Mutating a minibinder against a bacterial DUF4186 protein

The target is a bacterial DUF4186 domain-containing protein, or possibly one domain of it: MFTTAQERKNALSKSKFRSRFFLSPEDIEYIKKASWPVIRSHAYDFIAQRVAPKHPENDGRQTPYAGHPVFKAQHATATCCRGCLAKWYGIPKGRMLTRGEVDMVVVAIVEWLEEHVGKNKVLPEKKSENQVPELQATFW

Its site includes a helical stretch carrying Lys16, Phe17, Arg18 and Arg20, flanked by Ser15 and Phe21. Loop residues Gly60, Arg61 and Tyr65 lie nearby, as does a helix bearing Lys87 and Trp88.

The 72-residue binder starts as: GKSLRERALDFLKKNGLDQLAKIVKYNYKDLDSGNEKIKKEAIEMFILQAEEHKDDFKSEAQLEKLIKILKN

Co-folded model of the target and the binder:
Amino acid sequence: MFTTAQERKNALSKSKFRSRFFLSPEDIEYIKKASWPVIRSHAYDFIAQRVAPKHPENDGRQTPYAGHPVFKAQHATATCCRGCLAKWYGIPKGRMLTRGEVDMVVVAIVEWLEEHVGKNKVLPEKKSENQVPELQATFW
Amino acid sequence: GKSLRERALDFLKKNGLDQLAKIVKYNYKDLDSGNEKIKKEAIEMFILQAEEHKDDFKSEAQLEKLIKILKN
Repeated sequence: MFTTAQERKNALSKSKFRSRFFLSPEDIEYIKKASWPVIRSHAYDFIAQRVAPKHPENDGRQTPYAGHPVFKAQHATATCCRGCLAKWYGIPKGRMLTRGEVDMVVVAIVEWLEEHVGKNKVLPEKKSENQVPELQATFW
Repeated sequence: GKSLRERALDFLKKNGLDQLAKIVKYNYKDLDSGNEKIKKEAIEMFILQAEEHKDDFKSEAQLEKLIKILKN
């Protein structure tokens, strides 16, 4: 559990697993075409339906690793399941998320997306960063 | 014999690692891929995810046993 959002962001950046998530050129084009209000709306819908309930189906473990930029952001920010929310955000299991908690989670997701669209990942010669393993594609 | 995913699943269930067992069951079909590159990438990814959940293991040695299975 972390006392500030910055301390949490620093700890997340050190996770080898969560650091594997990145935005492909296709993800960036999707965000630009959809716009930030639409992307934020998708994030709210995914969190409200899949993660926020008191007992979400499979505890949110079915968050895909690819298919929508928000899903990648969820894994990168540890907002993908209730176990991760308890560990990284101090949001206890066993109750529905409050509206304030949903808002906080969506902010973390959108901030990650904004930072990663704005940084512009280097093109294909850094294949390990720009190629999401085909394993992520099979989760859809 | 048993597939790699099934061997990992059996180990995880036997040792009470239920969260990782569900993860490997539902999210890691590629551990059984006939494509060597796809399979190796799935192995690497699951090892990183298991390390992310290292606190669920009883010991570092238990985590190492899982990694040994995955790299065999």

It meets the site with its second and third helices and the loop between them. All structures and outcomes here are computed predictions, and none has been measured. Each round compares one mutation with the parent sequence, the best design up to that point.

Round 1. Glu52→Leu replaces a residue in the binder's third helix that hydrogen-bonds to target Ser15 and both packs and forms a salt bridge with Arg18. The predicted effect is strongly negative. No reliable bound arrangement emerges, probably because leucine can supply neither polar interaction.

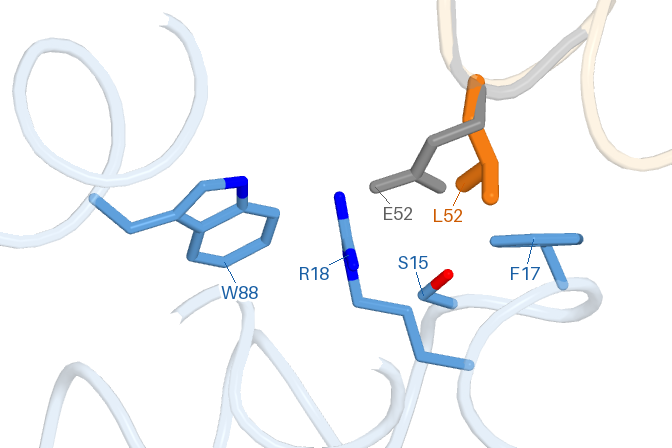
Glu52→Leu overlaid on the parent's pose near Ser15, Phe17 and Arg18, with the old side chain gray, the new one orange and target residues blue. Here and below, any dashes link polar atoms that lie close in one sampled model; some don't hold up in repeat predictions, and the text doesn't count them.

Round 2. Glu44→Gln removes the charge from a third-helix residue that forms a salt bridge with target Arg20. The predicted effect is neutral, and the parent stays. Gln44 has no lasting contact and the binder shifts, so this bridge appears dispensable in the starting design.

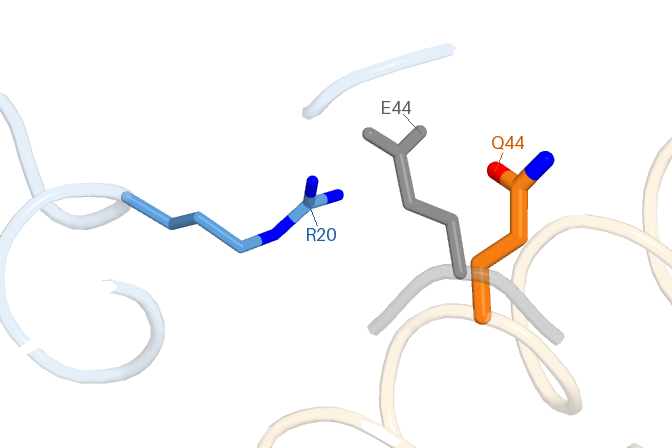
Glu44→Gln beside target Arg20.

Round 3. Glu52→Phe puts an aromatic ring in place of the acid that engages target Ser15 and Arg18. Again the predicted effect is strongly negative, and the binder cannot be placed with confidence. A larger nonpolar surface seems no substitute for the carboxylate.

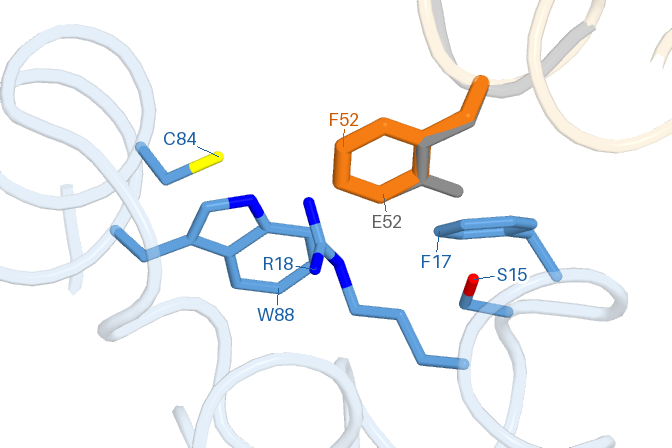
Glu52→Phe overlaid on the parent's pose near target Ser15, Arg18 and Trp88.

Round 4. Glu52→Arg reverses the charge facing target Ser15 and Arg18. A large negative effect is predicted, with no dependable pose. Arginine can form hydrogen bonds, but it would likely repel Arg18 where glutamate attracts it.

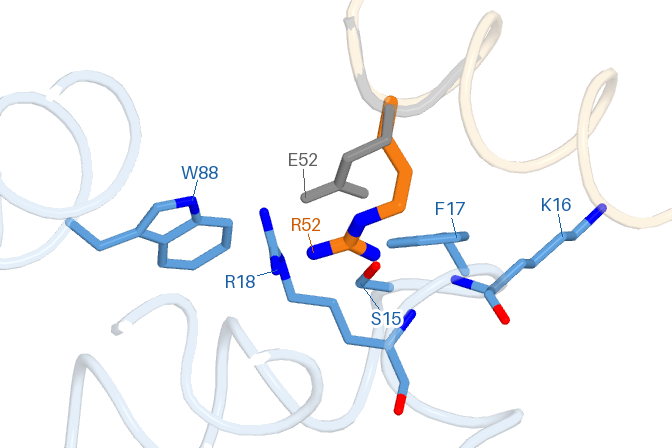
Glu52→Arg overlaid on the parent's pose near target Ser15, Lys16 and Arg18.

Round 5. Glu52→Asp shortens the side chain that meets target Ser15 and Arg18 by one carbon. The predicted effect is positive, and Asp52 enters the parent sequence. It keeps glutamate's interactions, packs against Phe17 and adds a backbone hydrogen bond with Lys87. Elsewhere, binder Asn27 bonds to the backbone of target Gly60, and binder Met45 reaches Tyr65. The position apparently needs an acid, and the shorter one may let the binder sit closer.

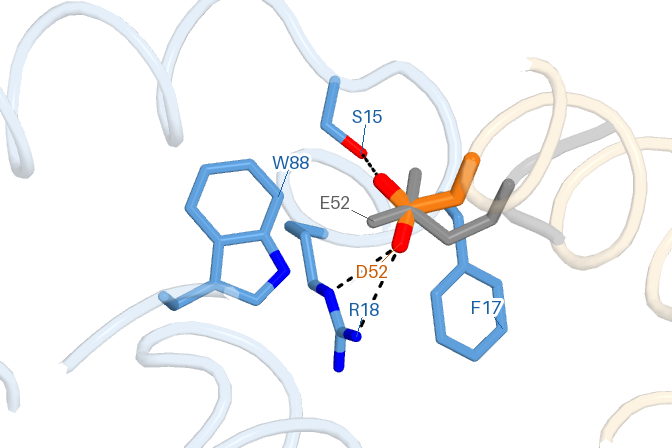
Glu52→Asp among target Ser15, Phe17, Arg18 and Trp88.

Round 6. Lys22→Asn alters a second-helix residue that initially lay against target Arg61 but now only grazes Asp59 and Gly60. Its predicted effect is positive, so the mutation is carried forward. Asn22 merely brushes Gly60, which leaves the gain unexplained by contacts. Removing a positive charge near a basic site may help.

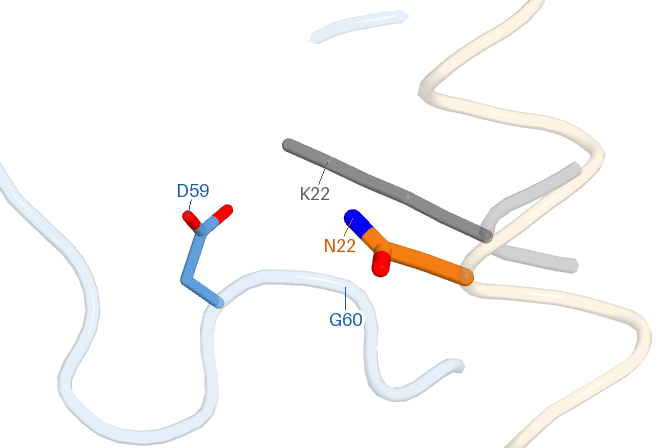
Lys22→Asn near target Asp59 and Gly60.

Round 7. Ala42→Tyr enlarges a third-helix residue that has no consistent contact with the target. The effect is predicted to be negative. Tyr42 does reach target Leu135, but any benefit is apparently outweighed, perhaps by the cost of accommodating the ring.

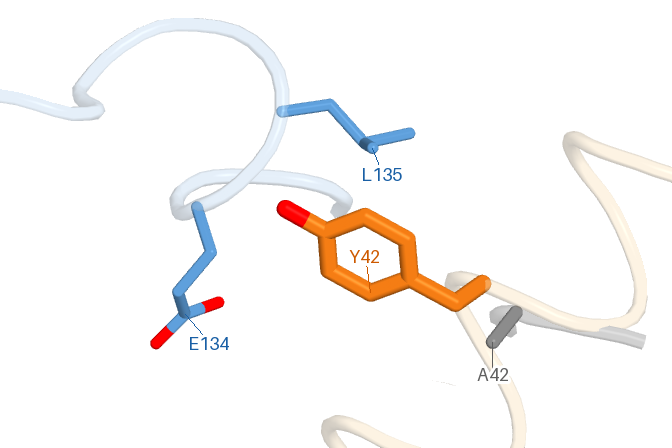
Ala42→Tyr beside target Glu134 and Leu135.

Round 8. Tyr28→Asn swaps out the binder loop residue that rests against target Tyr65. This has a negative predicted effect. Asn28 loses steady contact, although its neighbor Asn27 gains a hydrogen bond to the backbone of target Gln62. That bond seemingly cannot replace what the tyrosine provides.

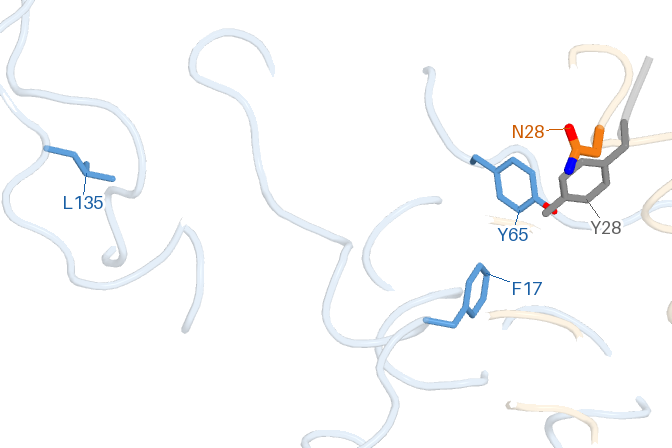
Tyr28→Asn near target Phe17, Tyr65 and Leu135.

Round 9. Met45→Arg introduces a charge where the third helix packs against target Phe17 and Phe21. The predicted effect is negative. Arg45 only skims Phe17, suggesting that this aromatic patch suits a flexible nonpolar side chain better than a cation, especially with target Arg20 close by.

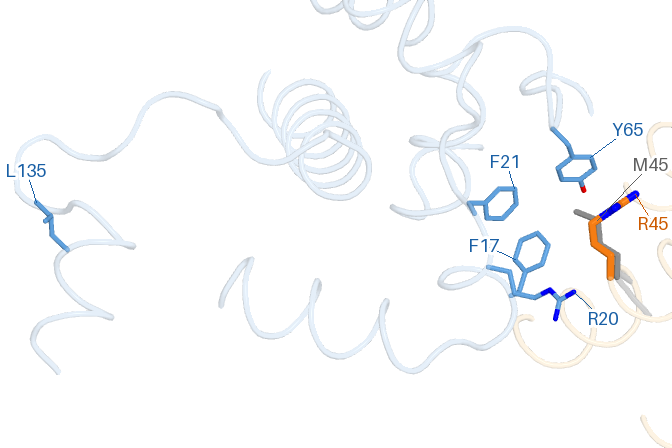
Met45→Arg among target Phe17, Arg20, Phe21 and Tyr65.

Round 10. Tyr28→Phe removes only the hydroxyl from the binder ring that lies against target Tyr65. The predicted effect is negative and large. Phe28 still packs on Tyr65, so the contacts do not account for the loss. Both replacements at this position lack the phenolic hydroxyl, which may matter for solvation or loop shape.

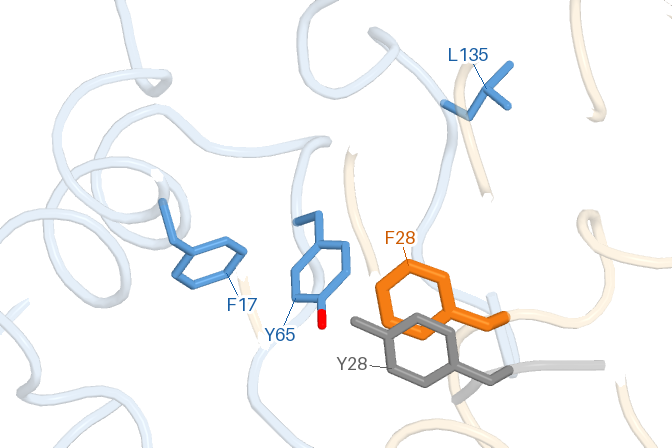
Tyr28→Phe near target Phe17, Tyr65 and Leu135.

Round 11. Leu48→Asp places an acid where a third-helix leucine packs against target Lys16 and Phe17. The predicted effect is strongly positive, and Asp48 joins the parent sequence. It retains that packing and forms a salt bridge with Arg20, which also gains a salt bridge to binder Glu41 and a backbone hydrogen bond with binder Glu44. The small acid probably complements this basic surface and helps hold Arg20 where neighboring residues can engage it.

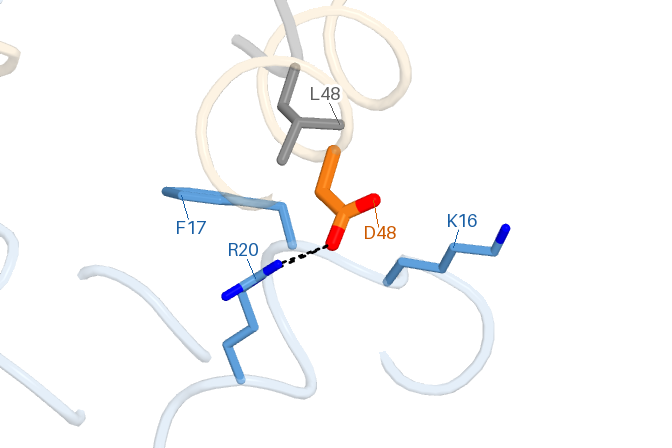
Leu48→Asp facing target Lys16, Phe17 and Arg20.

Round 12. Asp48→Trp exchanges the acid that contacts target Lys16, Phe17 and Arg20 for a bulky ring system. A strongly negative effect is predicted. Trp48 packs against the same residues, but the salt bridge goes, the binder shifts, and Glu41 and Glu44 lose their bonds with Arg20. As with leucine, nonpolar packing here seems worth less than charge pairing.

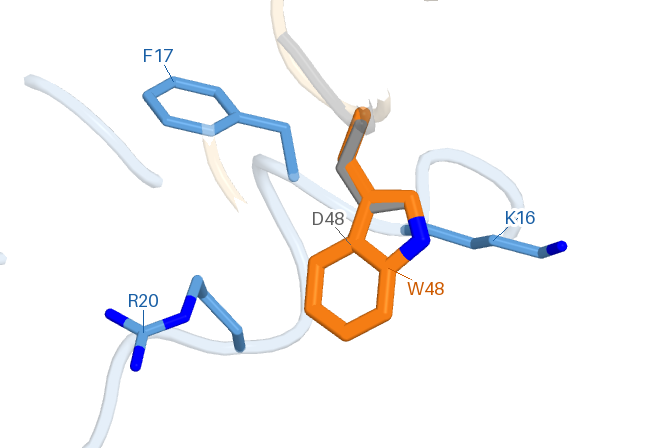
Asp48→Trp facing target Lys16, Phe17 and Arg20.

Round 13. Asn27→Tyr enlarges a second-helix residue that sits against target Tyr65. Here the predicted effect is strongly negative. Tyr27 touches Arg61 as well as Tyr65, while binder Glu44 loses its backbone hydrogen bond with Arg20. The ring may crowd the target loop enough to disturb the fit elsewhere.

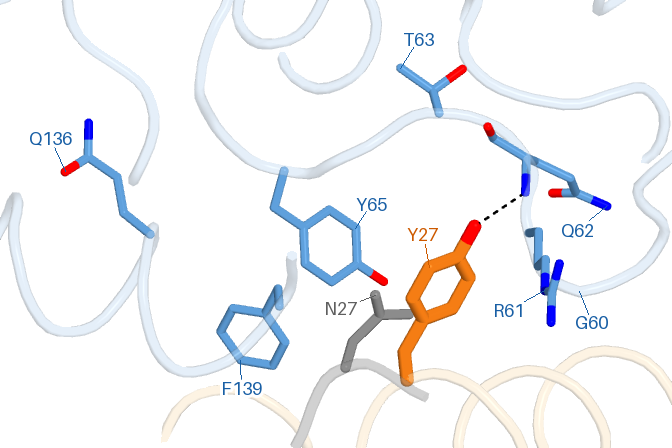
Asn27→Tyr near target Gly60, Arg61, Gln62 and Tyr65.

Round 14. Gln49→Leu replaces a third-helix amide that packs on target Phe17 and hydrogen-bonds to Tyr65. The predicted effect is negative. Leu49 keeps the packing but cannot make the bond, and the link between binder Glu44 and target Arg20 also disappears. Binder Tyr28 now hydrogen-bonds to Tyr65 and binder Gln19 touches Gly83, but these contacts apparently fail to compensate.

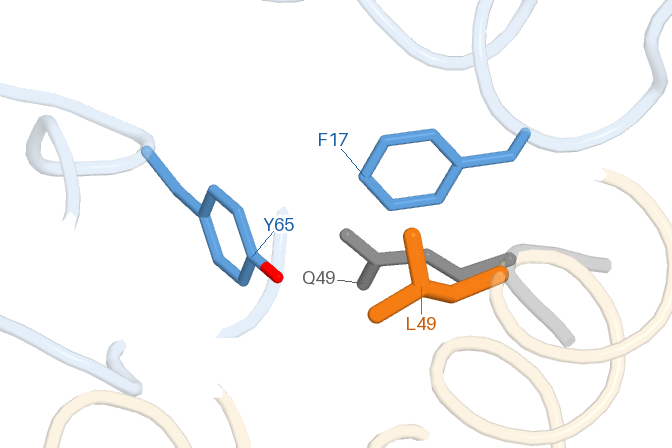
Gln49→Leu between target Phe17 and Tyr65.

Round 15. Asn27→Gly removes the binder side chain that lies against target Tyr65. The predicted effect is essentially neutral, and the parent keeps Asn27. Gly27 makes only a glancing contact with Leu135. Taken with the tyrosine result, this suggests that avoiding bulk matters more here than touching Tyr65.

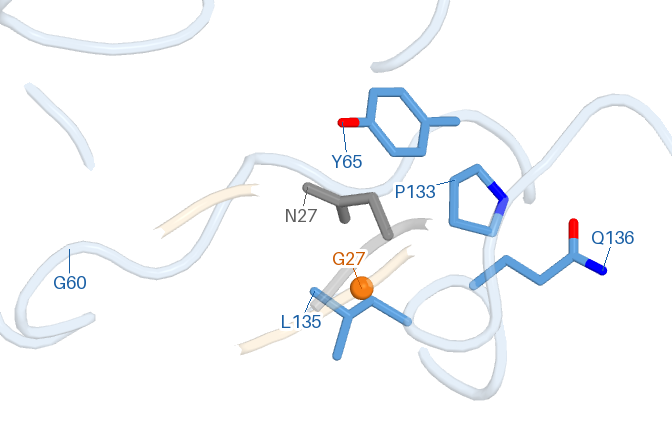
Asn27→Gly near target Gly60, Tyr65 and Leu135.

Round 16. Tyr26→Leu puts an aliphatic side chain in place of a second-helix ring that packs against target Arg61. The effect is predicted to be negative. Leu26 still touches Arg61, so the contacts alone give no explanation. An aromatic ring can offer arginine a cation–π interaction, which leucine cannot.

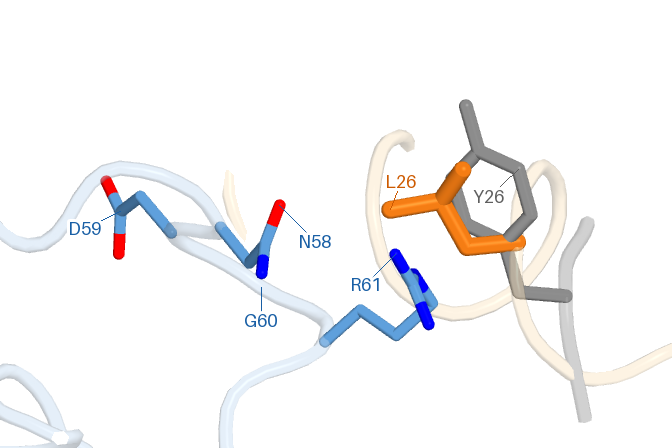
Tyr26→Leu near target Asp59, Gly60 and Arg61.

The best design overall comes from round 11 and carries Lys22→Asn, Leu48→Asp and Glu52→Asp. Its predicted binding is far better than that of the starting design, and its interface is modeled with confidence.

Final sequence: GKSLRERALDFLKKNGLDQLANIVKYNYKDLDSGNEKIKKEAIEMFIDQAEDHKDDFKSEAQLEKLIKILKN

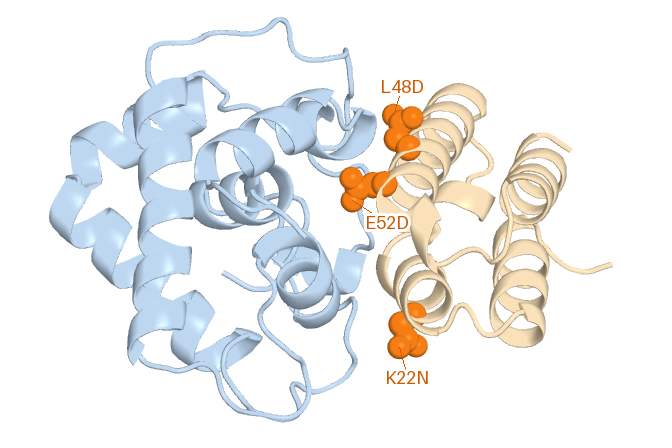
The final complex, with the target pale blue, the binder pale orange and the side chains that differ from the start as orange spheres.

Against this target, the predictions favor a binder helix that presents short acids to the basic residues around Phe17. Binder position 52 needs a carboxylate for target Ser15 and Arg18, preferably aspartate. Position 48 also favors aspartate, which pairs with target Arg20 alongside binder Glu41. Glu44's charge appears optional, though it is tested only in the starting design. Beside these acids, the predictions favor nonpolar Met45 against target Phe17 and the amide of Gln49 for a hydrogen bond to Tyr65.

Toward the target's loop, they favor tyrosine at binder position 26 against Arg61 and at 28 against Tyr65, where even phenylalanine falls well short. Position 27 suits a small residue, and position 22 prefers asparagine to lysine. They disfavor arginine at 45 or 52, nonpolar replacements at 48, 49 or 52, and bulky rings at 27 or 42, even when those rings reach more of the target.